# Fitting a nanobody to a response regulator receiver domain

How can one binder satisfy a surface that is both greasy and charged? The target, a response regulator receiver from Bacteroidota, offers a helix in which methionines, leucines and an isoleucine mingle with glutamates, beside a strand carrying lysines. Covering the nonpolar groups is favorable, but any charge buried with them needs a partner.

Target sequence: MRNLKNLLVDDDEISLMLSEMMFEKDSFFEEPKKFLDGTYALEYLKQDYSDDKTYAIILDINMPLMNGWEFLESIEPFVSAQNTYVFMLSSSSDQSDIEKSNTIDLVKGYFTKPLQTEHLNKIQELINK

Starting nanobody sequence: QVQLVESGGGLVQAGGSLRLSCAASGITISKYAMGWYRQAPGKERELVAGISRSGSQTYYADSVKGRFTISRDNAKNTVYLQMNSLKPEDTAVYYCAAHAVIGGRLRYWGQGTQVTVSS

Structure prediction before any mutation:
């Protein structure tokens, strides 16, 4: 039994649908949990987080109320970079956002929308390392 | 009991048009993002078009952009796929699906309607 938790955090319903479809095609990944709002994803992690689980979080940057960066700041005090893998998912390849993501230990990658098979392969490689 | 019932499929000549309908009962589709999928023999099922709960966001596979249009009528509990400029490559069984927008996946599927495009 694999103890991997997949979270999709994005305010775009179609982006969530597309990302879920990519996970569905891949036998390594279990069904992801979808959140339209960073605050709900934060509340879920506060209740579910455990050091014996592994978390893969696909995180949109531009969200209302709590953007992706604010979400990262909010989880950093209680999650470990050793079992928590955040992958930023953005509609564009903004170099300043890429550089910012490289300074954050929790962030293991930066992907341009839409989520693709190549991205899932990268996630699997990092988690299985 | 939830049912999604597709209709409007059939045999059509290349370059022709068809309009698919998906009538739902047992759920209120205004609470779901809706998708049209297709599956040709020997191929995996693919998402062809998607539409958000309000209809403000849409998606089309590259192979159908500019030819297919997804729409919804929440008052009639129905979603549509207008298919124009049909090609033999569009031949497949077309499925309607309702996607839960939050939480884990909750999806309802229709039984499918055959579309055959002859050259």

All structures and binding effects here are inferred by computation, and none has been observed experimentally. Residues are numbered sequentially along each chain, without an antibody numbering scheme. Every swap is made in the nanobody, and each design is built on and compared with the reference, the best design so far.

## The helix face and the neighboring strand

Design 1 changes serine 52 to leucine in CDR2 and histidine 99 to tyrosine in CDR3. Ser52 rests against target Glu13, and His99 against target Met17. What do larger side chains do here?

Result: A large predicted loss. No reliable bound arrangement emerges. Crowding against the helix is plausible, but neither swap can be blamed individually.

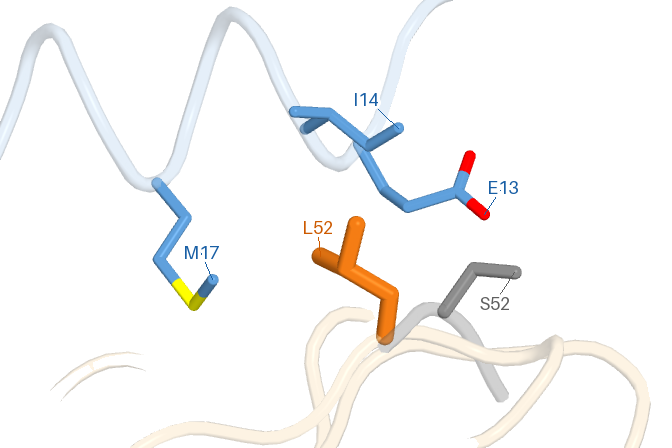
Serine 52 to leucine near target Glu13, Ile14 and Met17, with the old side chain in gray, the new one in orange and target residues in blue. Only one of the repeated predictions is pictured each time, with dashes for its possible hydrogen bonds; the text follows the consensus of the predictions, so the two can differ.

Design 2 changes alanine 33 to valine in CDR1, where the alanine only grazes target Glu13 and Met17. How does a branched side chain fare?

Result: It is predicted to bind better and becomes the reference. Val33 sits against both residues, probably filling space that alanine leaves empty. In CDR3, backbone hydrogen bonding to target Lys34 shifts from Gly103 to Val101 and Gly104.

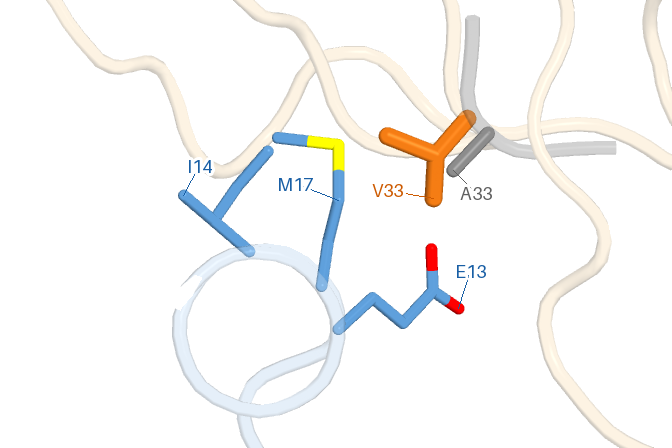
Alanine 33 to valine, with target Glu13, Ile14 and Met17.

Design 3 changes valine 101 to serine in CDR3. The valine contacts target Glu13 and Leu36, and its backbone hydrogen-bonds to Lys34. What happens with a small polar residue?

Result: The design ranks worse. Ser101 only brushes Glu13 and loses Leu36, and neither it nor the nanobody's Ala100 keeps its backbone bond to Lys34. Valine's nonpolar bulk probably helps seat the loop.

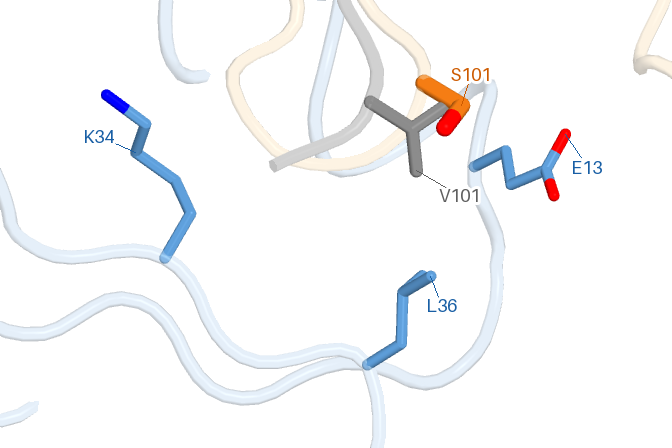
Valine 101 to serine, with target Glu13, Lys34 and Leu36.

Design 4 changes isoleucine 29 to leucine, at a CDR1 position with no consistent target contact. Does side-chain shape matter here?

Result: The swap is predicted to be harmless but no improvement, so the reference stays. Leu29 also remains off the target. Backbone bonding to target Lys34 returns from Val101 and Gly104 to Gly103, suggesting that these arrangements are comparable.

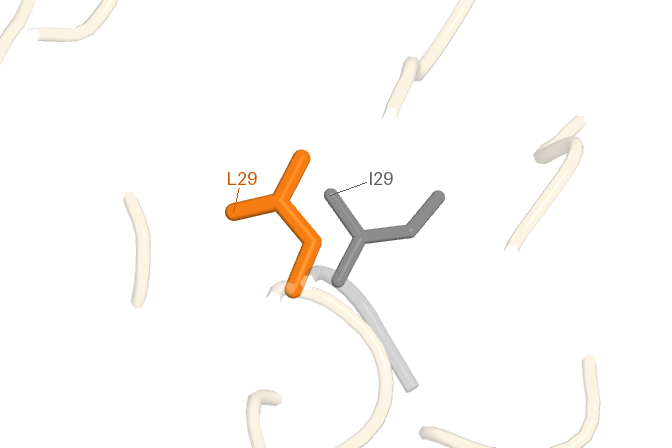
Isoleucine 29 to leucine, with no target residue close enough to draw.

Design 5 changes histidine 99 to arginine. His99 lies against target Met17, with Glu20 and Glu24 farther along the helix. What does a long, positive side chain do?

Result: It ranks about the same, and His99 is retained. Arg99 keeps the Met17 contact and forms salt bridges with both glutamates. However, the nanobody's Tyr59 loses target Ile14, and Gly104 loses its bond to Lys34. Those losses, and the cost of stripping water from charges, may cancel the benefit.

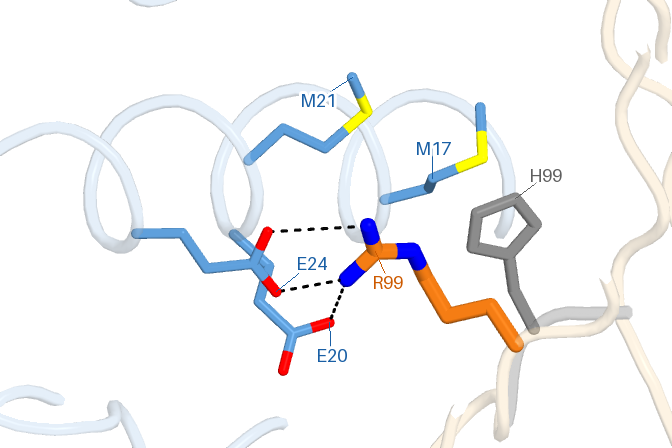
Histidine 99 to arginine, with target Met17, Glu20, Met21 and Glu24.

## Around target Glu13

Design 6 changes arginine 53 to tryptophan and serine 56 to threonine, both in CDR2. Arg53 lies along target Glu13, forming a salt bridge and a hydrogen bond from its own backbone. Ser56 has no regular target contact. How does this pair fare?

Result: The design ranks far worse, with no dependable placement on the target. Tryptophan is bulky and cannot form a salt bridge, which makes it the likelier cause, though the swaps are not separated.

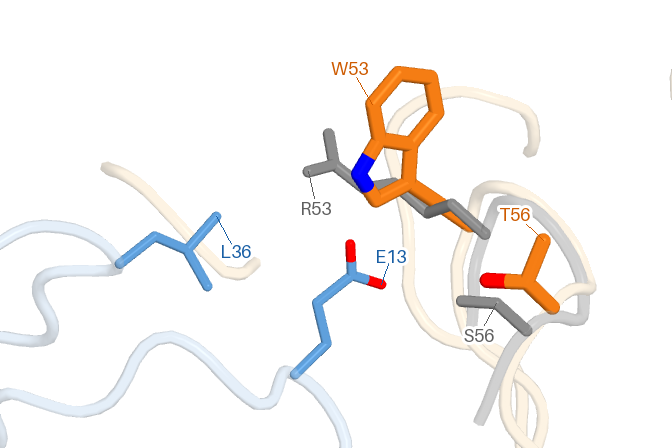
Arginine 53 to tryptophan and serine 56 to threonine, with target Glu13 and Leu36.

Design 7 changes arginine 53 to isoleucine alone. Can a nonpolar side chain replace the one that pairs with target Glu13?

Result: This is a far poorer predicted binder. Ile53 keeps the close contact and backbone bond to Glu13, but the salt bridge is gone. The nanobody's Gln57 also lets go of target Asp12 and Glu13, while Ile102 gains contact with Lys34. Covering the glutamate without balancing its charge is probably costly.

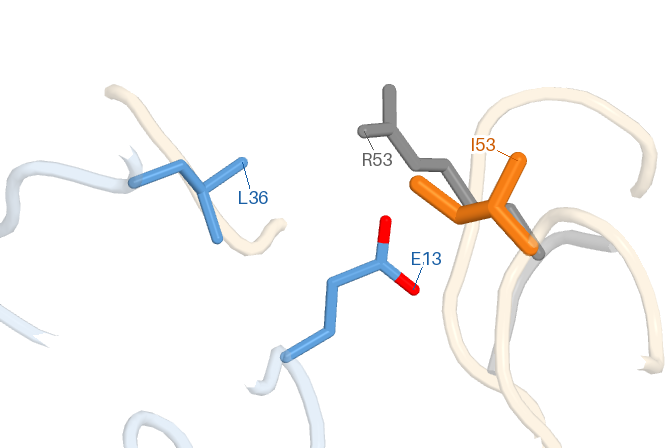
Arginine 53 to isoleucine, with target Glu13 and Leu36.

Design 8 changes arginine 53 to histidine, again replacing the salt-bridge partner of target Glu13. Is a polar ring a suitable substitute?

Result: Again the predicted loss is large. His53 keeps the contact and backbone bond and hydrogen-bonds to Glu13 through its side chain, while Gly104 loses its bond to target Lys34. Histidine is shorter and mostly neutral, so the replacements at 53 together suggest that arginine's charge and reach matter.

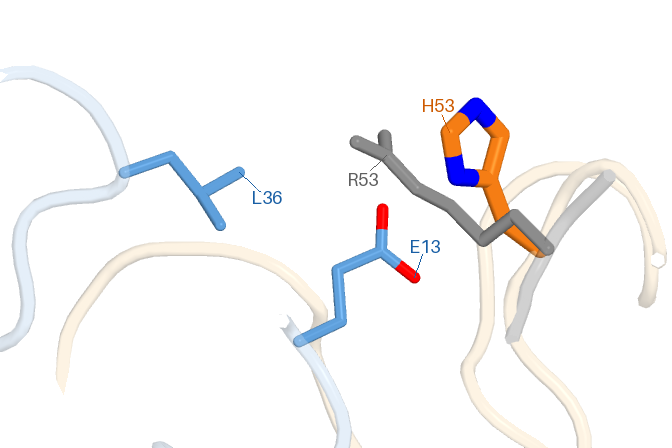
Arginine 53 to histidine, with target Glu13 and Leu36.

Design 9 changes valine 33 to arginine. Val33 sits against target Glu13 and Met17. What does another positive charge near this glutamate do?

Result: The design is predicted to bind far worse, and its position on the target is uncertain. A space that suits valine better than alanine is probably too tight for arginine, despite the nearby acid.

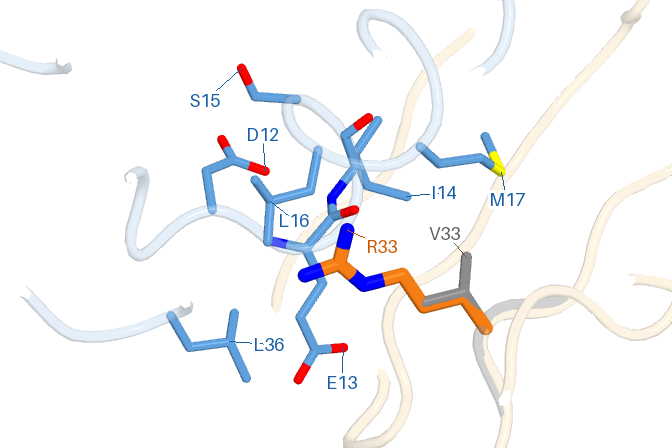
Valine 33 to arginine, laid onto the earlier design's pose, with target Asp12 through Met17 and Leu36.

## The CDR3 loop and the CDR2 edge

Design 10 changes isoleucine 102 to threonine in CDR3, where the isoleucine leans on target Leu36. How does a smaller, more polar branch fare?

Result: A predicted gain makes this the reference. Thr102 still meets Leu36. Backbone bonding to target Lys34 moves from Val101 and Gly104 to Gly103, and Tyr59 loses target Ile14. Design 4 shows the same bonding shift without benefit, so the contacts do not readily explain the gain.

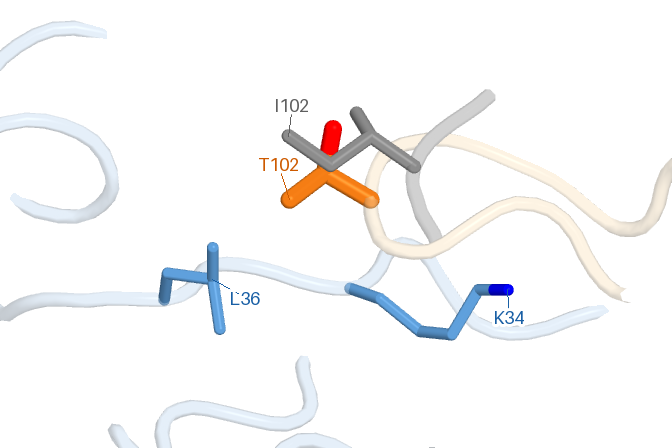
Isoleucine 102 to threonine, with target Lys34 and Leu36.

Design 11 changes serine 52 to asparagine. Ser52 touches target Glu13. What does a somewhat larger polar group do?

Result: Predicted binding is essentially unchanged, so serine stays. Asn52 reaches target Ile14 as well as Glu13, but Gln57 loses its hydrogen bond to the Glu13 backbone, and Arg105 loses its backbone bond to target Glu20. The exchange appears roughly even.

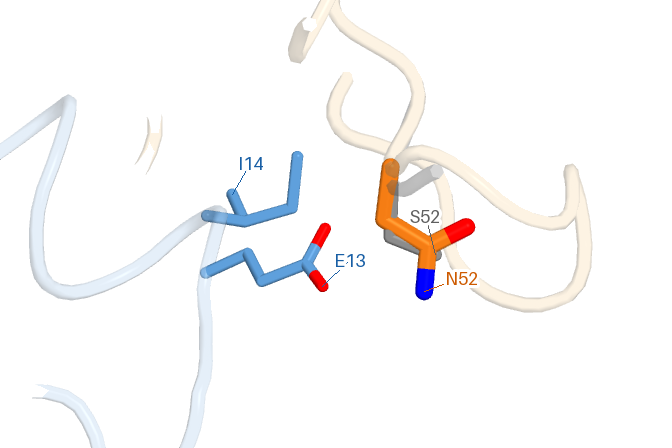
Serine 52 to asparagine, with target Glu13 and Ile14.

Design 12 changes lysine 31 to serine in CDR1 and glycine 104 to threonine in CDR3. Lys31 makes no lasting target contact, while Gly104 skims target Glu20, Glu31, Pro32 and Lys34. What is the combined effect?

Result: The design ranks better and becomes the reference. Ser31 stays clear of the target, and Thr104 adds only a light touch on target Lys33. Arg105 loses its backbone bond to Glu20. Threonine might stiffen the loop, but the contacts offer no clear explanation, and neither swap can take sole credit.

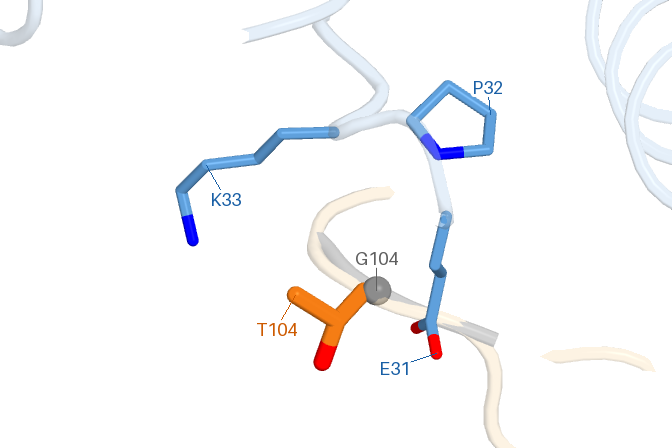
Glycine 104 to threonine, with target Glu31, Pro32 and Lys33.

## The acidic residues along the helix

Design 13 changes glutamine 57 to glycine in CDR2 and arginine 107 to histidine in CDR3. Gln57 contacts target Asp12 and hydrogen-bonds to the Glu13 backbone, while Arg107 forms a salt bridge with target Glu24. How do shorter residues fare?

Result: The pair is predicted to be harmful. Gly57 merely grazes target Ile14, His107 makes only faint contact with Glu20 and Glu24, and Ser52 loses Glu13. Polar links disappear at both ends of the helix, and either loss could be responsible.

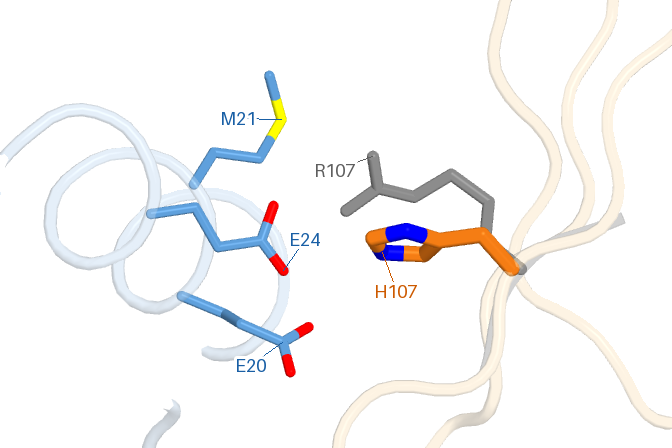
Arginine 107 to histidine, with target Glu20, Met21 and Glu24.

Design 14 changes isoleucine 51 to valine and serine 52 to histidine in CDR2. Ile51 lightly touches target Ile14, and Ser52 meets Glu13. What follows from trimming one and enlarging the other?

Result: The design ranks far worse. Val51 keeps its light contact, and His52 hydrogen-bonds to target Asp12 and touches Glu13 and Ile14. Yet framework Leu47 loses target Met21, and Gln57 loses its bond to the Glu13 backbone. The ring may displace the nanobody where asparagine is tolerated, although the swap at 51 could contribute.

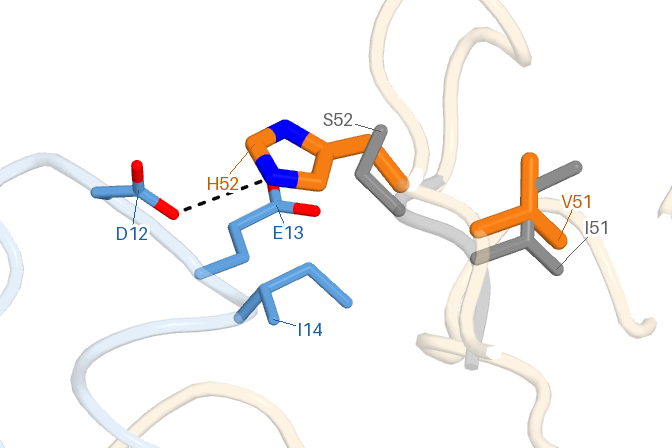
Serine 52 to histidine and isoleucine 51 to valine, with target Asp12, Glu13 and Ile14.

Design 15 changes alanine 100 to valine and arginine 105 to tyrosine in CDR3. The Ala100 backbone hydrogen-bonds to target Lys34. Arg105 lies against target Glu20, Glu24 and Glu31, with a salt bridge to Glu24 and a backbone bond to Glu31. How does this more hydrophobic pair fare?

Result: It is a poorer predicted binder. Val100 keeps its bond, and Tyr105 touches the same glutamates, but a hydrogen bond replaces the salt bridge and the backbone bond to Glu31 disappears. Gln57 also loses its bond to target Glu13. Removing a positive charge among acids is a likely cause, though Val100 may share the blame.

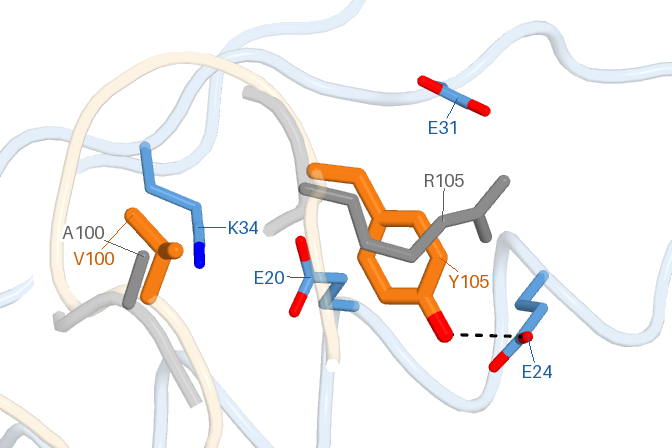
Arginine 105 to tyrosine and alanine 100 to valine, with target Glu20, Glu24, Glu31 and Lys34.

## What this target wants from a binder

Design 12 is the best overall, ranking far better than the start, with a confidently predicted interface. It carries lysine 31 to serine, alanine 33 to valine, isoleucine 102 to threonine and glycine 104 to threonine.

Final sequence: QVQLVESGGGLVQAGGSLRLSCAASGITISSYVMGWYRQAPGKERELVAGISRSGSQTYYADSVKGRFTISRDNAKNTVYLQMNSLKPEDTAVYYCAAHAVTGTRLRYWGQGTQVTVSS

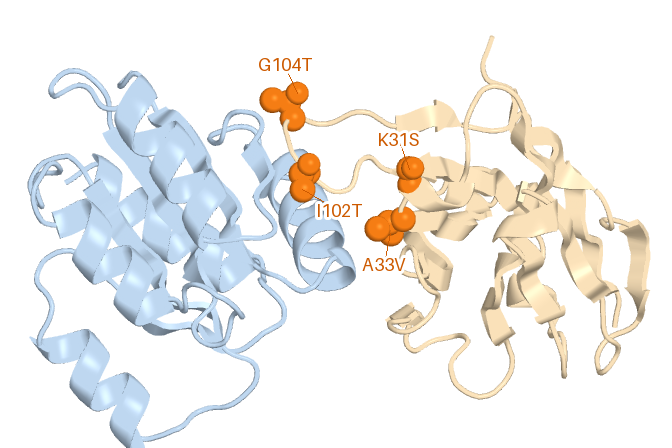
The final complex, with the target in pale blue, the nanobody in pale orange and side chains that differ from the start as orange spheres.

The predictions favor arginine at nanobody position 53, paired with target Glu13. They also support keeping Arg105 and Arg107 near target Glu24, and Gln57 against the Glu13 backbone, although these are changed only in paired swaps.

Compact nonpolar side chains are favored at Val33, against target Glu13 and Met17, and at Val101, against target Glu13 and Leu36. Threonine is preferred to isoleucine at 102, while histidine and arginine serve about equally at 99. The CDR3 backbone bonds to target Lys34, and nanobody Tyr37, Leu47 and Tyr59, none of them varied, cover target Met21 and Leu18.

The predictions argue against neutral replacements at 53, arginine at 33 and serine at 101. More tentatively, they discourage side chains bulkier than serine or asparagine at 52. An added contact or salt bridge is not expected to help unless the surrounding interface can accommodate it.